# Designing a minibinder for a Derxia thioesterase family protein

The target is a thioesterase family protein from Derxia, and the binder is a 73-residue miniprotein.

Target sequence: MSAPSPADLANRDRYPHWSQDTLRFSDTDKLGHINNLATAAYCETGRAHFLKDLVGADLRPERGVFVLARFAIDYRAEMHWPGTVEVGSAVSAVGRSSLTIVQGVFEDGRCTATAENVMVLIDVETRRSMPIPDELRASFEALRLR

Starting binder sequence: SPTQYNVIYDGILYIALVEPGIDEDGEEAYLATLQTADGKKLDEFYINFDEDDFGFVDELFDKAEDILDELNS

Backbone model:
Amino acid sequence: MSAPSPADLANRDRYPHWSQDTLRFSDTDKLGHINNLATAAYCETGRAHFLKDLVGADLRPERGVFVLARFAIDYRAEMHWPGTVEVGSAVSAVGRSSLTIVQGVFEDGRCTATAENVMVLIDVETRRSMPIPDELRASFEALRLR
Amino acid sequence: SPTQYNVIYDGILYIALVEPGIDEDGEEAYLATLQTADGKKLDEFYINFDEDDFGFVDELFDKAEDILDELNS
């Protein structure tokens, strides 16, 4: 399928949605770099803001909840305290019940990591996946990777 | 190397491991193995190759949920 290339994911100009996080001293590892778990946490925060901006603060459309089915991260460069990090987020695919969000992590404009998040909307009453509502689908489509 | 998907069903984590395979009719397909979080195999099923990635994840969850519905009925 037409998944974005690694170069597409590393291109800052392709992302329509942005969040910012602070590189914390406590995030540094024994090697003096921002640790890989912290980088994944910046991605998580960016994904949460992305969803909150579209579905509201409770992160739930009606009786559904988005669950994370897959998270994959590629580490491209080291980051160093002090400073900030920016996380770009975009939709790469919207299925019936599924949503794939891709992300780029940027330190001073340089891509340091990319991530793929596969999410599925689960109906809390039936305990099965449910269709993404049409209005929400349109919002996701408007935020595709450019 | 199989691709791992988390399948959250009724608040419980299950794992689907997906790899390329050949179905009963000799056609290319994805083989999905549904297991508990600690690795106990529950079932296997095929997902037909699809040019649209959207259909793959949807079919994976539909089939996994059908199996889990039966196991918890």
């Amino acid at each position: 399928m037409s998944a974005p290339s690694p170069a597409d994911l590393a291109n800052r100009d392709r992302y329509p949605h942005w969040s910012q996080d602070t590189l914390r001293f406590s995030d540094t590892d024994k090697l003096g770099h921002i640790n890989n778990l912290a980088t994944a946490a910046y991605c998580e925060t960016g994904r949460a803001h992305f969803l909150k901006d579209l579905v509201g603060a409770d992160l739930r459309p009606e009786r559904g909840v988005f669950v994370l089915a897959r998270f994959a991260i590629d580490y491209r460069a080291e980051m160093h305290w002090p400073g900030t990090v920016e996380v770009g987020s975009a939709v790469s695919a919207v299925g019936r019940s599924s949503l794939t969000i891709v992300q780029g992590v940027f330190e001073d404009g340089r891509c340091t990591a990319t991530a793929e998040n596969v999410m599925v909307l689960i109906d809390v009453e039936t305990r099965r996946s449910m269709p993404i509502p049409d209005e929400l689908r349109a919002s996701f489509e408007a935020l595709r990777l450019r | 190397s199989p691709t791992q998907y988390n399948v959250i069903y009724d608040g419980i984590l299950y794992i689907a491991l997906v790899e390329p395979g050949i179905d009963e009719d000799g056609e290319e397909a994805y083989l999905a193995t549904l297991q508990t979080a600690d690795g106990k195999k529950l079932d296997e099923f095929y997902i037909n190759f699809d040019e649209d990635d959207f259909g793959f994840v949807d079919e994976l969850f539909d089939k996994a949920e059908d199996i889990l519905d039966e196991l918890n009925s």

The target site consists mainly of strand residues, including V67 to R70, A93, V94, S98 to T100, V118, V120, I122 and R127 to S129, along with the loop from G95 to S97.

Every structure and outcome here comes from computation, not measurement. Each variant is built on and compared with the template, the best design so far. Mutations always refer to the binder.

## The binder's helix, first strand and adjoining loop

Variant 1. F61H replaces a phenylalanine in the helix. The starting design has no reliable placement on the target, so its contacts are unknown. Is the target held more firmly?

Prediction: No, less firmly. The variant cannot be placed reliably either, so contacts offer no explanation.

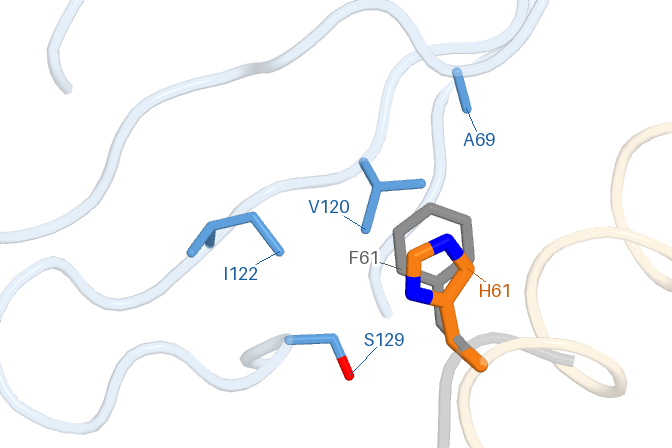
F61H near target A69, V120, I122 and S129, with the old side chain gray, the new one orange and target residues blue. Dashes in these pictures mark polar contacts in a single prediction; the text follows the consensus of the predictions, so the two can differ.

Variant 2. I8H replaces a first-strand isoleucine whose partners are unknown. Does it impair binding?

Prediction: Yes, binding is impaired. Histidine is more polar than isoleucine, but without a dependable complex the cause stays open.

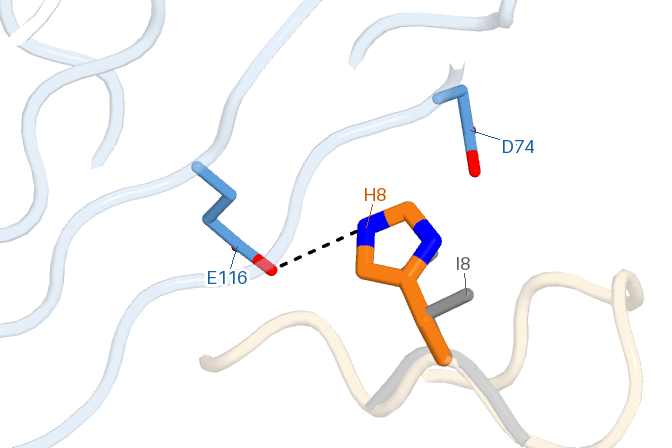
I8H with target D74 and E116, the old binder laid onto the new pose.

Variant 3. D10Q removes a negative charge from a loop, again with no known contacts. How would you characterise the outcome?

Prediction: Impaired binding. The docking remains too uncertain to show whether the charge is responsible.

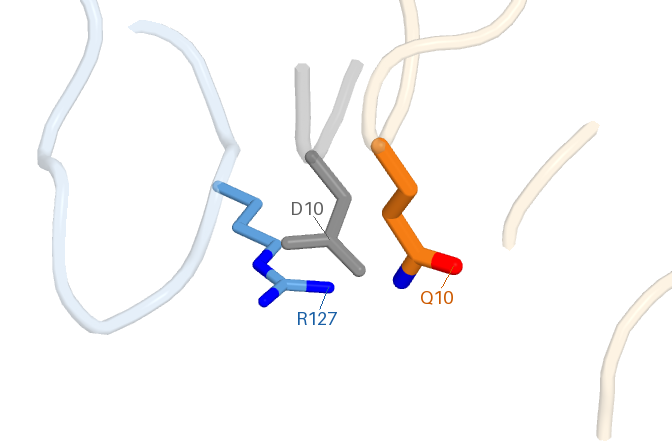
D10Q near target R127.

Variant 4. D62T puts threonine in place of a helix aspartate with no assigned partner. Does the binder bind better?

Prediction: No, worse. No clear binding mode emerges. Lost charge or threonine's lower helix propensity could contribute, and the starting design remains the template.

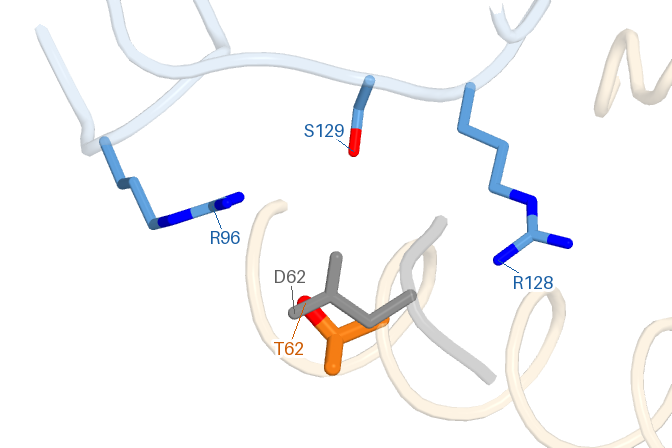
D62T near target R96, R128 and S129.

## Along the binder's helix

Variant 5. F54L exchanges an aromatic helix residue, its contacts also unknown, for leucine. Does this leave the target more firmly bound?

Prediction: Yes, more firmly, and this becomes the template. The complex is now well defined, with binder L54 resting against target A93, V94, G95 and S98. Leucine probably fits this patch of small residues better than a rigid ring does.

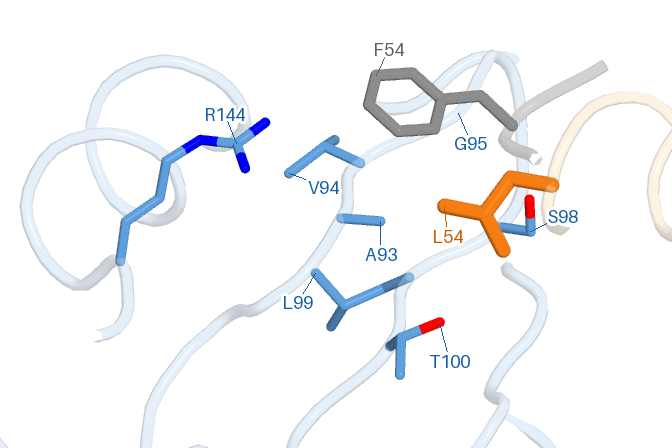
F54L near target A93, V94, G95, S98 and L99.

Variant 6. D58E and D69E lengthen two acidic side chains. Binder D58 touches target R96 and hydrogen-bonds to S98 and the R96–S98 backbone, while binder D69 forms a salt bridge with target R128. Does the pair impair binding?

Prediction: Yes, binding is impaired. The placement becomes uncertain although both charges are preserved. The contacts do not explain this, and neither mutation can be singled out.

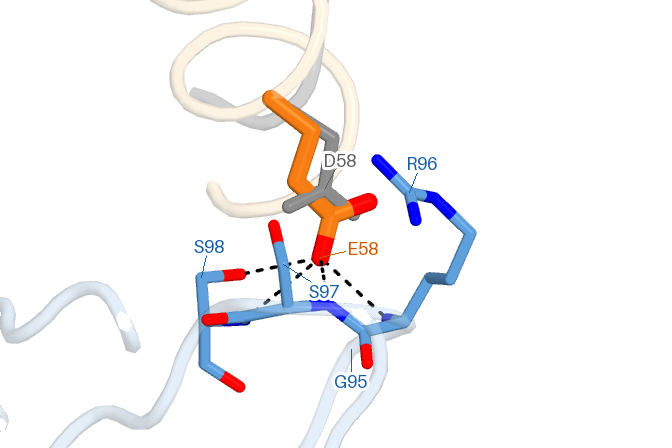
D58E beside target G95, R96, S97 and S98.

Variant 7. E65K and D69Y replace helix residues that both form salt bridges with target R128. Binder E65 also hydrogen-bonds to target R128 and S129. What is the binding outcome?

Prediction: Greatly impaired binding. The binder has no dependable position. Lysine would be expected to repel the arginine and tyrosine cannot form a salt bridge, though their separate effects are unknown.

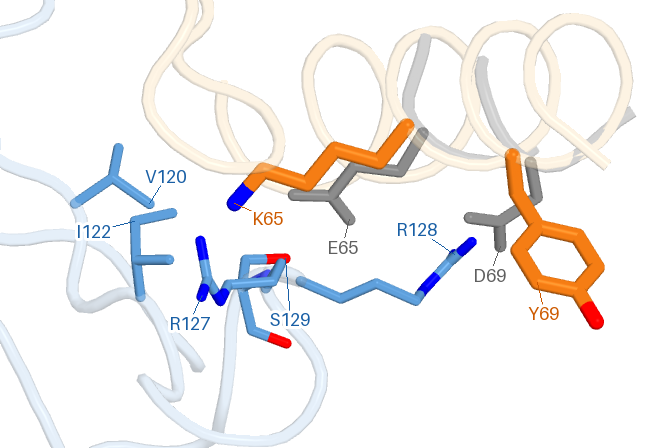
E65K and D69Y near target R127, R128 and S129, the variant laid onto the earlier pose.

Variant 8. F49H changes a loop residue with no lasting target contact, and D58E lengthens the acid that hydrogen-bonds to the target's R96–S98 backbone. Is binding better?

Prediction: Yes, better, and both mutations are carried forward. Binder E58 keeps the hydrogen bonds and adds packing against target S98, while binder H49 finds no steady partner. Binder Y9 now touches and hydrogen-bonds to target R127, although binder T3 and V57 lose their packing against target R70 and S98, respectively. Glutamate's reach may help, but this pair alone cannot establish that.

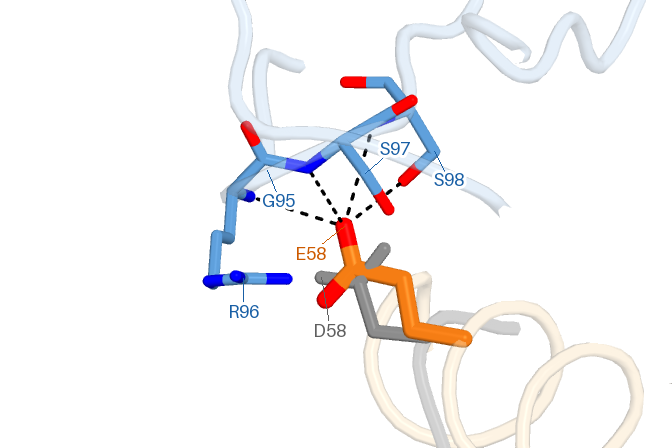
D58E with target G95 through S98.

## The binder's strands

Variant 9. I47V trims a fourth-strand residue that makes no consistent contact with the target. Is the target bound more firmly?

Prediction: Yes, more firmly, so I47V joins the template. The valine does not engage the target either, and direct contacts leave the gain unexplained.

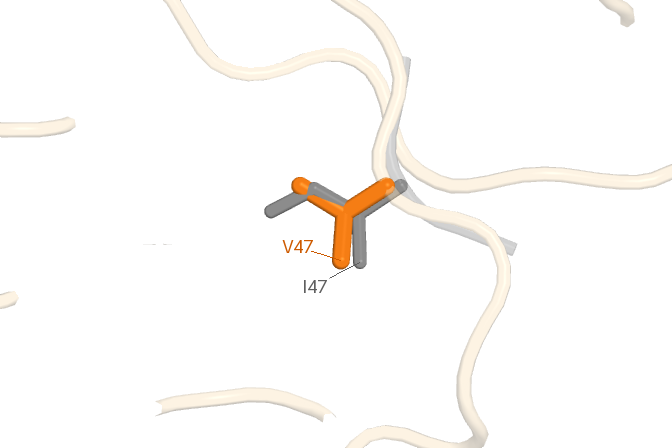
I47V, with no target residue close enough to draw.

Variant 10. T3V replaces a first-strand threonine that only grazes target R70. Does it impair binding?

Prediction: No, binding is about the same, and the template keeps threonine. Binder V3 does lie against target R70, but this extra packing apparently adds little.

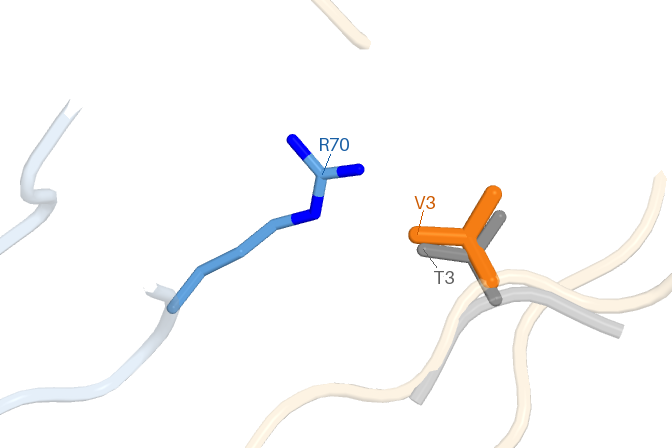
T3V beside target R70.

## The helix face against the target's strands and loop

Variant 11. L54V and F61E alter two hydrophobic residues. Binder L54 sits against target A93, V94, S98 and L99, and binder F61 covers target V67, A69, V120 and I122. Does the binder bind better?

Prediction: No, far worse. The defined binding mode disappears. Valine is shorter and less suited to a helix, while glutamate would put a charge against a nonpolar surface. Either or both could be responsible.

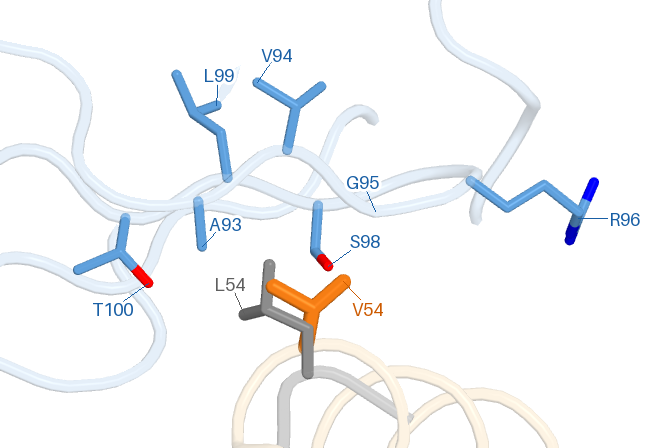
L54V near target A93, V94, S98 and L99, the variant laid onto the earlier pose.

Variant 12. E58D shortens the glutamate that lies against target R96 and S98 and hydrogen-bonds to the backbone there. Does it leave the target more firmly held?

Prediction: No, less firmly. Binder D58 retains the hydrogen bonds but stops packing against target S98, which binder V57 now touches. Binder Y9 loses its hydrogen bond to target R127, and binder F61 loses contact with target V67. This single mutation isolates an advantage for glutamate in this template, perhaps because it reaches the loop while letting the rest of the binder sit well.

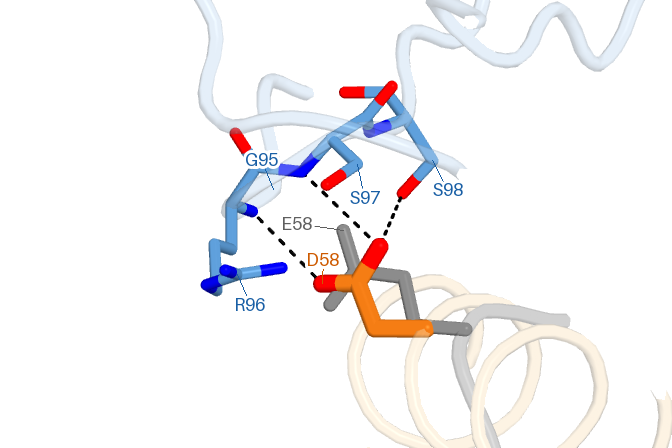
E58D beside target G95, R96, S97 and S98.

Variant 13. E58D and E65D shorten the acids that engage target R96–S98 and R128–S129, respectively. Do they impair binding?

Prediction: Yes, severely. No reliable complex remains. The loss exceeds that of E58D alone, suggesting that length also matters at binder position 65, at least when position 58 is shortened.

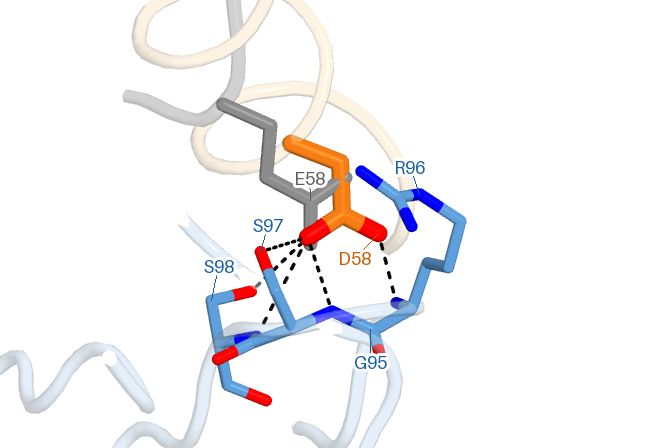
E58D with target G95 through S98.

## The binder's periphery and the end of its helix

Variant 14. Q4R and G21A lie in strands, E51I in a loop and G55A in the helix. None of the original residues contacts the target consistently. How would you characterise their combined effect?

Prediction: Improved binding, and all four enter the template. Binder R4 just brushes target A69 and R70, and the others have no steady partners. Replacing glycines may stiffen the fold, but the contacts explain little and no single mutation can take the credit.

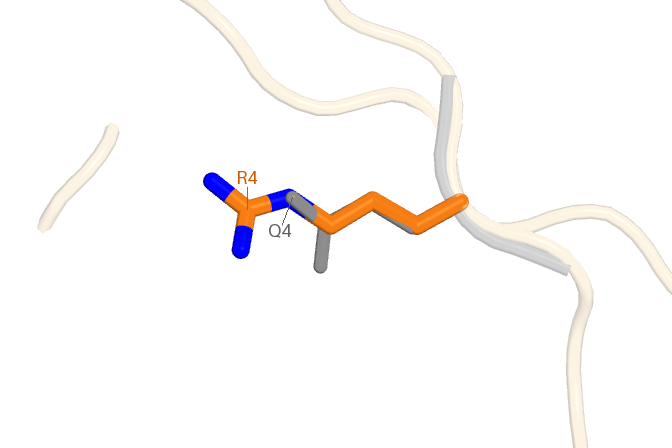
Q4R, with no target residue close enough to draw.

Variant 15. D69E lengthens a helix aspartate that forms a salt bridge with target R128. Is binding better?

Prediction: No, about the same, so the template is unchanged. The salt bridge survives, suggesting that either acid serves here. Binder Y9 loses its hydrogen bond to target R127, and binder E65 its backbone hydrogen bond to target R128, at no evident cost.

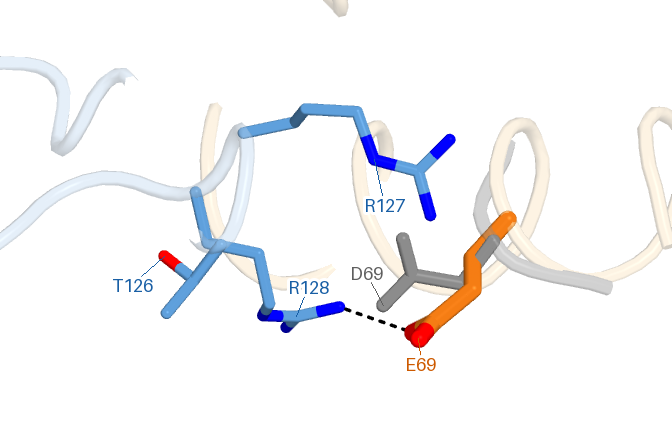
D69E near target T126, R127 and R128.

Variant 16. D69E comes with E70K. Binder D69 pairs with target R128, whereas its helix neighbour E70 has no regular target partner. Is the target bound more firmly?

Prediction: No, less firmly. Binder E69 keeps the salt bridge and K70 finds no partner. The hydrogen bonds lost with D69E alone are lost again, and binder E58 no longer touches target G95, although binder N6 gains a hydrogen bond to the target's L68 backbone. Since D69E alone is neutral, E70K is the likely cause, perhaps because it makes the helix less negative near the target's arginines.

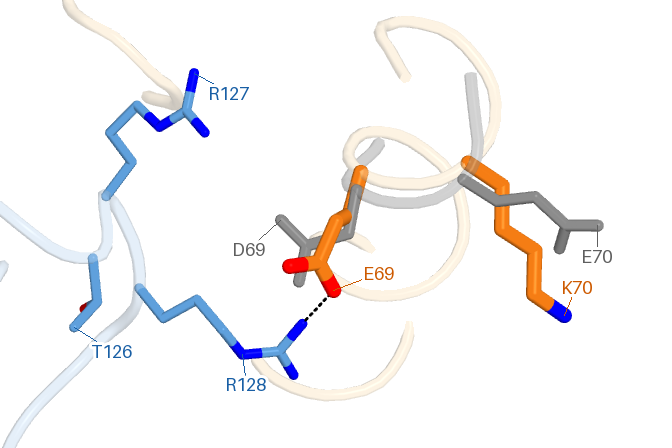
D69E and E70K near target T126, R127 and R128.

## The whole interface

The best design is variant 14, which carries Q4R, G21A, I47V, F49H, E51I, F54L, G55A and D58E. It is predicted to bind far better than the starting design, with a confidently modelled interface.

Final binder sequence: SPTRYNVIYDGILYIALVEPAIDEDGEEAYLATLQTADGKKLDEFYVNHDIDDLAFVEELFDKAEDILDELNS

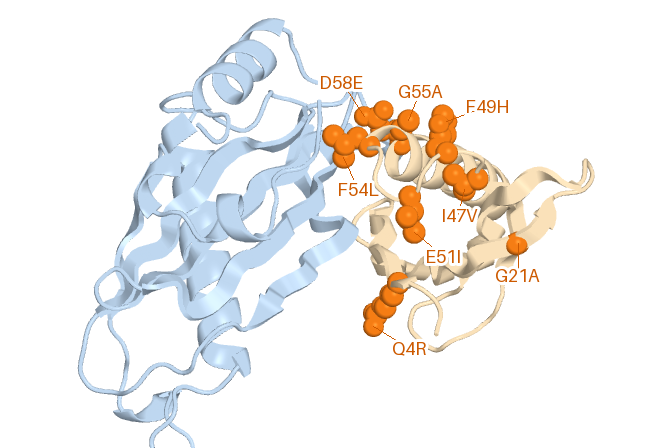
The final complex, with the target pale blue, the binder pale orange and side chains that differ from the start as orange spheres.

The predictions favor a helix that combines a hydrophobic face with well-placed acids. Leucine at binder position 54 fits the patch around target A93, V94 and L99 better than phenylalanine. Binder V57 meets target V118 and V120, and binder F61 covers target V67, A69, V120 and I122.

Among the acids, they favor glutamate at binder position 58 for the target's R96–S98 backbone, and probably at 65 for target R128 and S129. Binder D62, D66 and D69 also pair with target R128, and either acid serves at 69 in the final design. Beside the helix, binder N6 makes a backbone hydrogen bond with target A69, binder Y5 and I8 lie against target R70 and V67, respectively, and binder Y9 and D10 meet target R127.

The predictions argue against shortening binder E58, especially together with E65, and against combinations that put lysine at 65 or 70 or that shrink L54 while placing a charge at 61. They also favor exploring positions outside the interface, where modelled binding can improve without a new direct contact.